Interviewer: A lone tryptophan, set in a helix, is the only aromatic residue at this site on an acyl-CoA thioesterase from Actinomycetes. The binder is a nanobody, and both chains are numbered sequentially.

The target is: MNNAVALEYLEAGRWDWMGRQGIVHGDRVVAVVASIQLDYLAEIPRGEVEVRTRLESPTEAEIADDDLTFRARFRQRLHLPQVPGPAVDALVTVAFLDTELRCLVSMQDFLAAAAPADGAAYYRVECR

The starting nanobody is: QVQLVESGGGLVRTGGSLRLSCAASGSISKYLLFKWYRQAPGLQREWIATITSDGRVVYASSVEGRFTGSRENEETVYLYLNNLEPEDTAVYYCEVFDLRSLEQYWGQGTQVTVSS

Structure prediction before any mutation:
């Protein structure tokens, strides 16, 4: 049951995380899902789920590539009340896209562009 | 432990200037993204500037042209407040996002008061 519902909870968790960063829905620089690894570890009854969302630390390969982060991985877990382990464990890989230039941008550029700026001349994204 | 300390606030007359600073210390990387916010009494916190780890600065339209952000080094940024008006009166907050650890930290704020 509820693969689509699980994905909707995970998506809502990522938007909540983004809101805590001060990110407002923008049309130009967006986070797009590139892949999802999802493990069902227990049945999910109706309602009563908690979504826990964090960014996963960069790998040593990502650090060695001198990329500050052009992809980010969200570790997301769905928890049931009074159950010690997660019912769902997901690793969601996102990329950041400038939709007008049609290129990948860094997480730093996404965080800077998602602030409520009006696109002033002093803002520039670095395409990849 | 990470500490984030804002300083440089104070009382200034309309048309005056101040320099705010924000310094991060502790278990942090060299890759810090800084944001400046302010909050006036009874109002919601307002984003005013972002300073990227490579020194680029993005401003809110409400302060563009009057405020200038700069990066002294990996751990310290400034916000120059020029041509201050009474509506700029607020507590100014610094936030840092560590791009390596992916952790976020807030300072305690520094008061800026602009008198007519």
């Amino acid at each position: 049951m509820n693969n689509a519902v699980a994905l909707e909870y995970l998506e809502a968790g990522r938007w909540d995380w983004m809101g805590r960063q001060g990110i407002v829905h923008g049309d130009r620089v967006v986070a797009v899902v590139a892949s999802i690894q999802l493990d069902y570890l227990a049945e999910i009854p109706r309602g009563e789920v908690e979504v826990r969302t964090r960014l996963e630390s960069p790998t040593e390969a990502e650090i060695a590539d001198d990329d500050l982060t052009f992809r980010a991985r969200f570790r997301q877990r769905l928890h049931l009340p009074q159950v010690p382990g997660p019912a769902v464990d997901a690793l969601v890989t996102v990329a950041f896209l400038d939709t007008e230039l049609r290129c990948l941008v860094s997480m730093q550029d996404f965080l800077a562009a998602a602030a409520p700026a009006d696109g002033a001349a002093y803002y520039r994204v670095e395409c990849r | 432990q990470v500490q984030l300390v804002e300083s440089g606030g104070g009382l200034v007359r309309t048309g005056g200037s101040l320099r705010l600073s924000c310094a991060a210390s502790g278990s942090i990387s060299k890759y810090l993204l800084f944001k400046w916010y302010r909050q006036a009494p009874g109002l919601q916190r307002e984003w005013i500037a972002t300073i990227t780890s490579d020194g680029r600065v993005v401003y809110a339209s409400s302060v563009e042209g009057r405020f200038t952000g700069s990066r002294e080094n990996e751990e310290t940024v400034y916000l120059y407040l020029n041509n201050l008006e009474p509506e700029d009166t607020a507590v100014y907050y610094c936030e840092v996002f560590d791009l390596r650890s992916l952790e976020q930290y807030w300072g305690q704020g520094t008061q800026v008061t602009v008198s007519s």

How does it sit on the target?

Designer: Every structure and outcome here is computed, with no experiment behind it. The nanobody's CDR3 loop lays F97 against that tryptophan, the target's W17, and against M107 and L111. Its K35 and Q104 hydrogen bond to the target's Q21, while CDR2 meets the helix bearing Q108 and A112.

Interviewer: The first candidate is L32S/L102F, in the nanobody's CDR1 and CDR3. How does it fare?

Designer: Predicted binding is improved, and this becomes the best design so far. Position 32 makes no steady contact with either side chain. L102 rests on the target's L55 and P58, whereas F102 also reaches S57, M107 and L111, so the broad ring plausibly covers this mostly hydrophobic patch better. The pose shifts too: the binder's L33 moves from Q108 to A112, T50 and T52 loosen their hold on that helix, and framework residues Q44 and W47 gain contacts with R20 and Q21. The mutations arrive together, so neither can take sole credit.

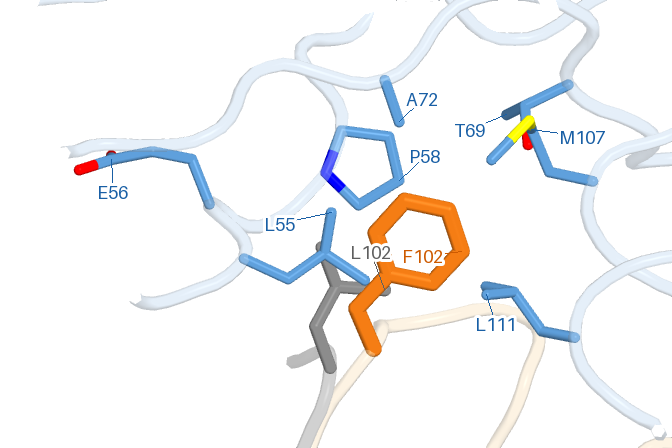
L102F among the target's L55, P58, M107 and L111, with the old side chain gray, the new one orange and target residues blue. Here and below, any dashes link polar atoms that lie close in one sampled model; the text follows the consensus of the predictions, so the two can differ.

Interviewer: With both carried forward, what does R56K do in CDR2?

Designer: It is expected to hurt badly. R56 forms a salt bridge with the target's D109 in the starting design, but has no steady partner in the shifted pose. Lysine keeps the charge, yet the complex can no longer be placed reliably. The contacts don't explain this one.

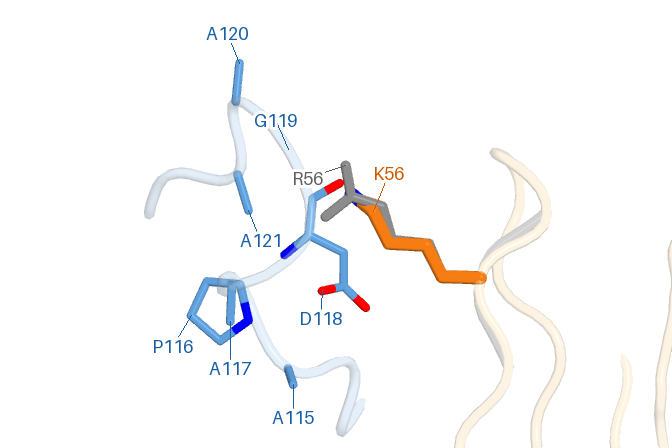
R56K laid onto the earlier design's pose, near the target's A115 to A121.

Interviewer: And L99F/R100K, side by side in CDR3?

Designer: Predicted binding is sharply reduced. In the best design so far, L99 lies against the target's Q108, L111 and A112, with its backbone hydrogen bonded to Q108, and R100 forms a salt bridge with D67. The candidate has no dependable pose. A rigid ring may crowd the helix, or lysine may hold the aspartate less well than arginine's broad charged tip, but the two effects can't be separated.

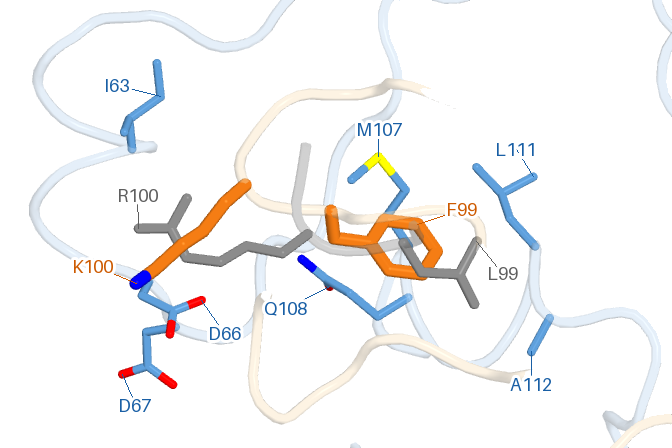
L99F/R100K with the target's D67, Q108, L111 and A112.

Interviewer: What about F102H?

Designer: That is expected to hurt a great deal, and the prediction settles on no convincing arrangement. F102 sits among the target's L55, P58, M107 and L111. Histidine is also a flat ring, but it is smaller and polar, and its nitrogens probably find little to bond with among those greasy side chains.

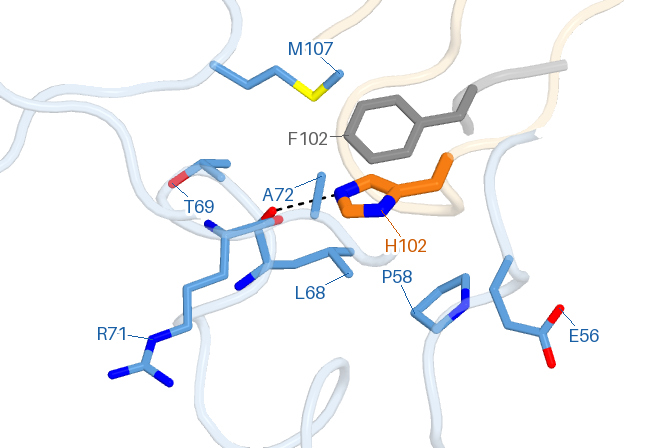
F102H near the target's P58, L68, T69 and M107.

Interviewer: Back in CDR2, how does V58N turn out?

Designer: It is expected to help, and it joins L32S/L102F in the best design so far. V58 only grazes the target's A113, A114 and A115, while N58 settles against A114. No new hydrogen bond appears. Asparagine may simply fit beside this loop more easily than valine, which branches close to the backbone.

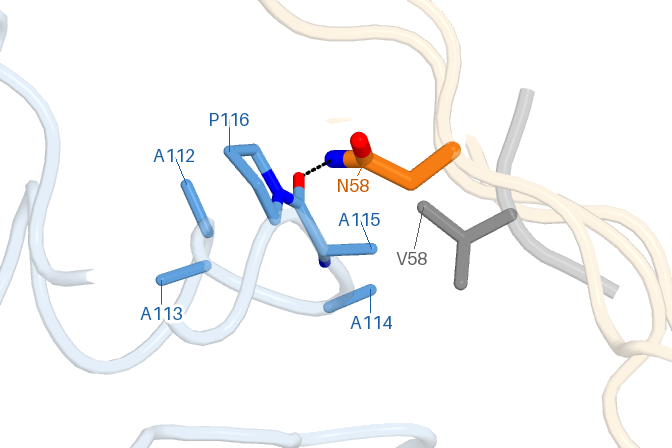
V58N beside the target's A113, A114 and A115.

Interviewer: What happens with N58G at the same position?

Designer: Predicted binding is essentially unchanged, so N58 stays. Glycine only brushes the target's A114 and A115, which suggests that asparagine's packing isn't the main source of the earlier gain. Being rid of valine may matter more, since both replacements do better than it.

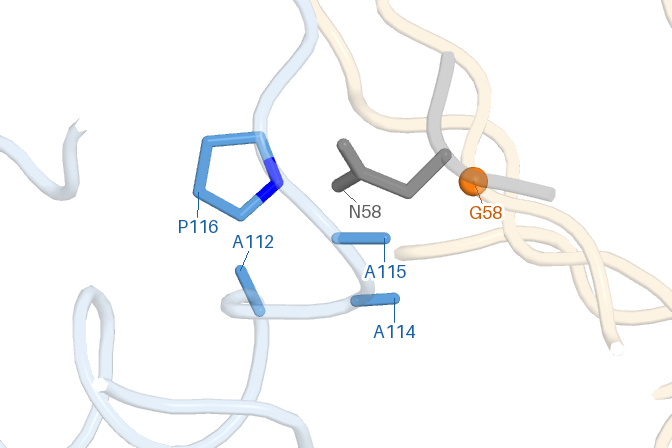
N58G beside the target's A114 and A115.

Interviewer: Moving to CDR1, what is the effect of K30G?

Designer: Predicted binding is reduced. Neither lysine nor glycine holds a steady target contact, but other contacts rearrange. The binder's Y31 loses its hydrogen bond to the backbone of D66, L33 leaves A112, and F97 leaves W17. New contacts from Y37 to R20, and from T52 and S53 to Q108, apparently don't compensate. Glycine may loosen the loop and so disturb how its neighbors are presented.

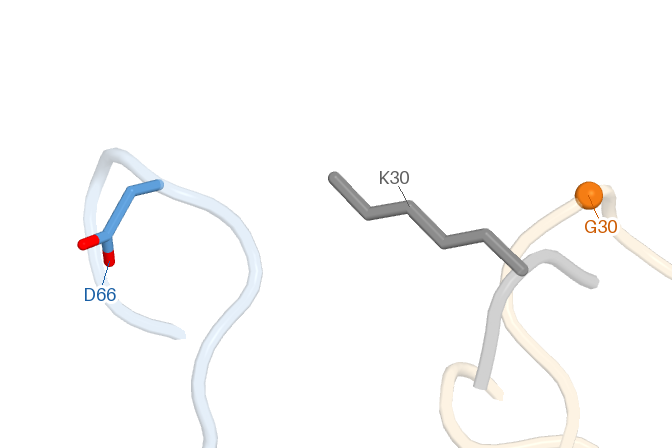
K30G near the target's D66.

Interviewer: And L33G, further along that loop?

Designer: The mutation is expected to hurt severely, leaving no trustworthy pose. L33 packs against the target's A112. An alanine offers only a methyl group, so the binder presumably has to supply the bulk that closes the gap. Glycine removes that bulk and adds backbone flexibility as well.

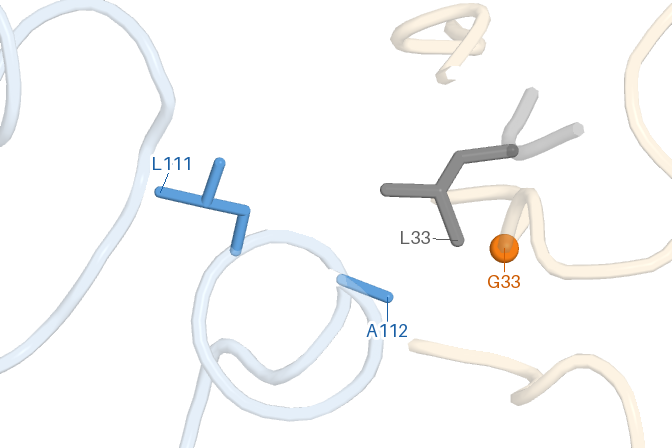
L33G facing the target's L111 and A112.

Interviewer: How does the CDR2 pair T50F/T52G do?

Designer: Predicted binding drops steeply. Both threonines lightly touch the target's A112, and T50 also skims A114. With the mutations, the nanobody's placement becomes uncertain. Light contact need not mean spare room: phenylalanine could be too large here, or glycine could unsettle CDR2. Either or both may be responsible.

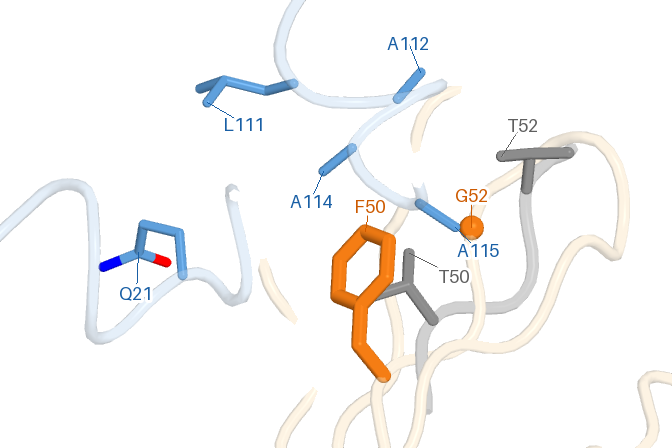
T50F/T52G near the target's Q21, A112 and A114.

Interviewer: What does L99V do in CDR3?

Designer: It is expected to hurt considerably. V99 keeps the backbone hydrogen bond and the packing with the target's Q108, but no longer reaches L111. The binder's Y31 also loses its bond to D66, and F97 its contact with W17. Both side chains are hydrophobic, so leucine's length and shape seem to be what seat the loop against the helix.

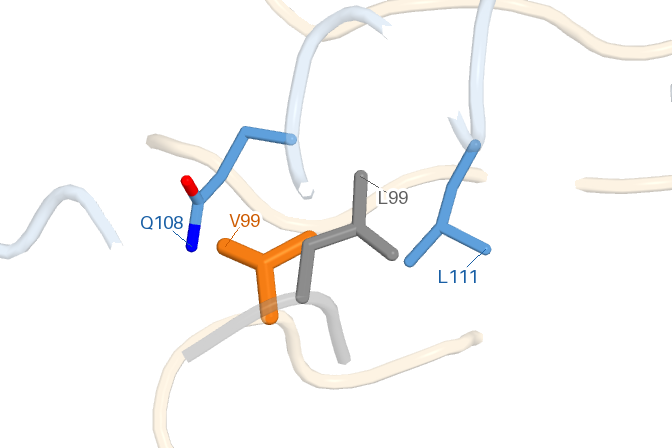
L99V against the target's Q108 and L111.

Interviewer: And Y31H, in CDR1?

Designer: Predicted binding holds about level, and Y31 is kept. Tyrosine hydrogen bonds to the backbone of the target's D66 and leans on L68 and Q108, while histidine makes only glancing contact with D66 and R124. Those tyrosine contacts therefore look dispensable. That also makes the lost D66 bond an unlikely explanation for K30G or L99V.

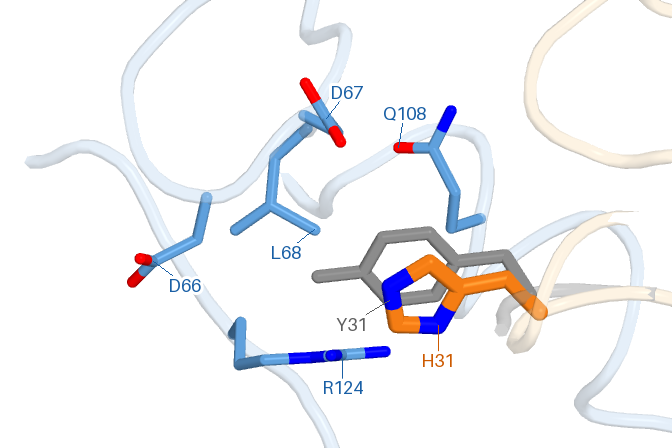
Y31H near the target's D66, L68, Q108 and R124.

Interviewer: What comes of S101G, in CDR3?

Designer: It makes no real difference to predicted binding, and S101 remains. This residue hydrogen bonds to the target's S57 through its backbone, which glycine does too. The serine hydroxyl seems to add little.

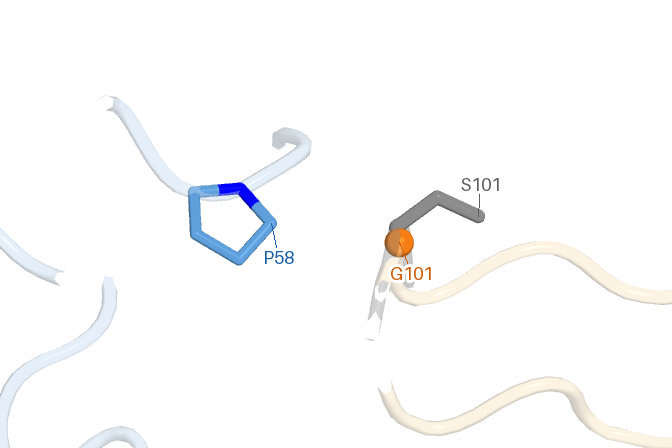
S101G beside the target's P58.

Interviewer: How about Y31K/F102L, which includes a return to the starting leucine?

Designer: Predicted binding is greatly reduced. K31 merely brushes the target's D66, with no salt bridge. L102 keeps L55, P58 and M107 but gives up the S57, T69 and L111 contacts that phenylalanine has in the best design so far, and S101 loses its bond to S57. Since position 31 tolerates histidine, losing the ring at 102 is the likelier cause, though lysine may contribute.

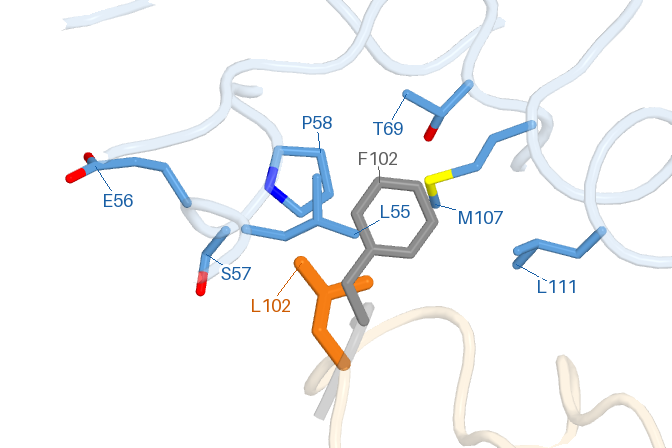
F102L among the target's L55, S57, P58, T69, M107 and L111.

Interviewer: What is the result of T52A/F97E, spanning CDR2 and CDR3?

Designer: Together they are expected to hurt markedly. A52 loses threonine's faint touch on the target's A112. E97 gives up phenylalanine's packing on W17 and hardly meets Q21, and the pose shifts. A charged carboxylate is a poor partner for a tryptophan's broad nonpolar face, so I suspect F97E, but it isn't seen alone.

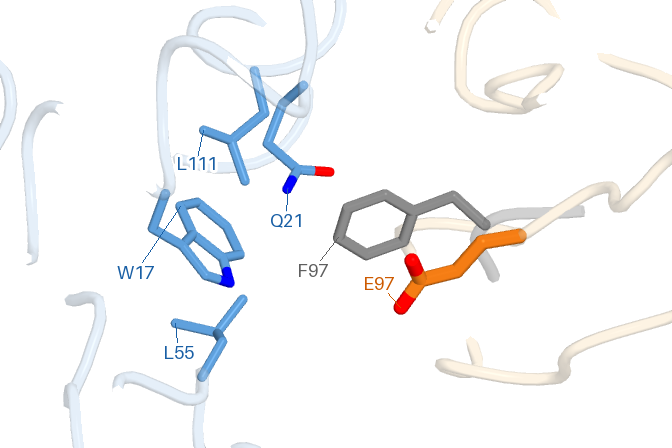
F97E near the target's W17, Q21, L55 and L111.

Interviewer: And F97N/L99N, both in CDR3?

Designer: Predicted binding falls a long way, and no credible pose emerges. F97 covers the target's W17, and L99 packs on Q108 and L111. Small polar amides probably can't replace that hydrophobic surface, though each mutation's share is unknown.

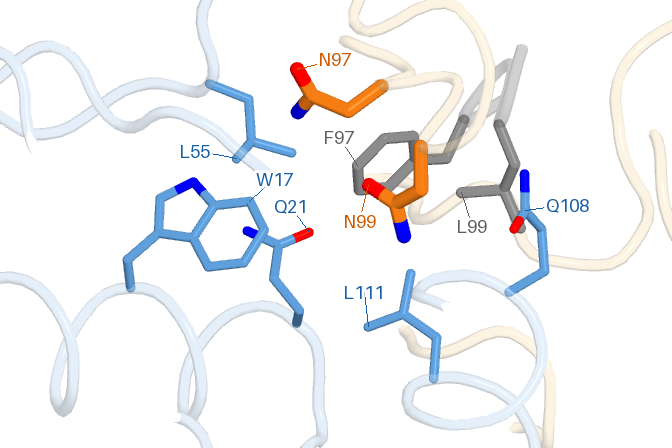
F97N/L99N near the target's W17, Q108 and L111.

Interviewer: Which design is best overall?

Designer: The one carrying L32S/V58N/L102F. Its predicted binding is much improved over the start, and its interface is modelled with confidence.

Its sequence is: QVQLVESGGGLVRTGGSLRLSCAASGSISKYSLFKWYRQAPGLQREWIATITSDGRVNYASSVEGRFTGSRENEETVYLYLNNLEPEDTAVYYCEVFDLRSFEQYWGQGTQVTVSS

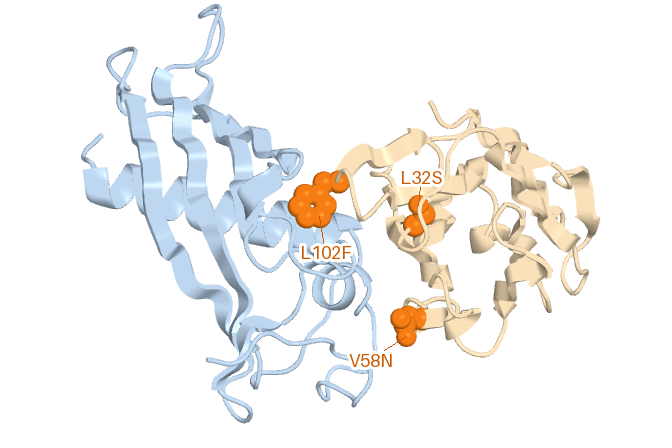
The whole final complex, with the target pale blue, the binder pale orange and the side chains that differ from the start as orange spheres.

Interviewer: So what does this target want from a binder?

Designer: The predictions favor a hydrophobic CDR3 with closely fitted shapes: phenylalanine at 102 across the target's L55, P58, M107 and L111, leucine at 99 against Q108 and L111, and probably phenylalanine at 97 on W17. In CDR1, they favor leucine at 33 against A112. Around these, the binder's R100 pairs with D67, K35 and Q104 hydrogen bond to Q21, and W47 lies on Q21, G22 and A114, although none of these is varied alone.

Position 58 does better with asparagine or glycine than with valine, 31 accepts histidine, and 101 accepts glycine because its backbone makes the bond. The predictions argue against polar residues in the hydrophobic CDR3 positions, a shorter side chain at 99, glycine at 30 or 33, and T50F/T52G as a pair. They also favor keeping R56, so a residue without a steady target contact is not necessarily free to change.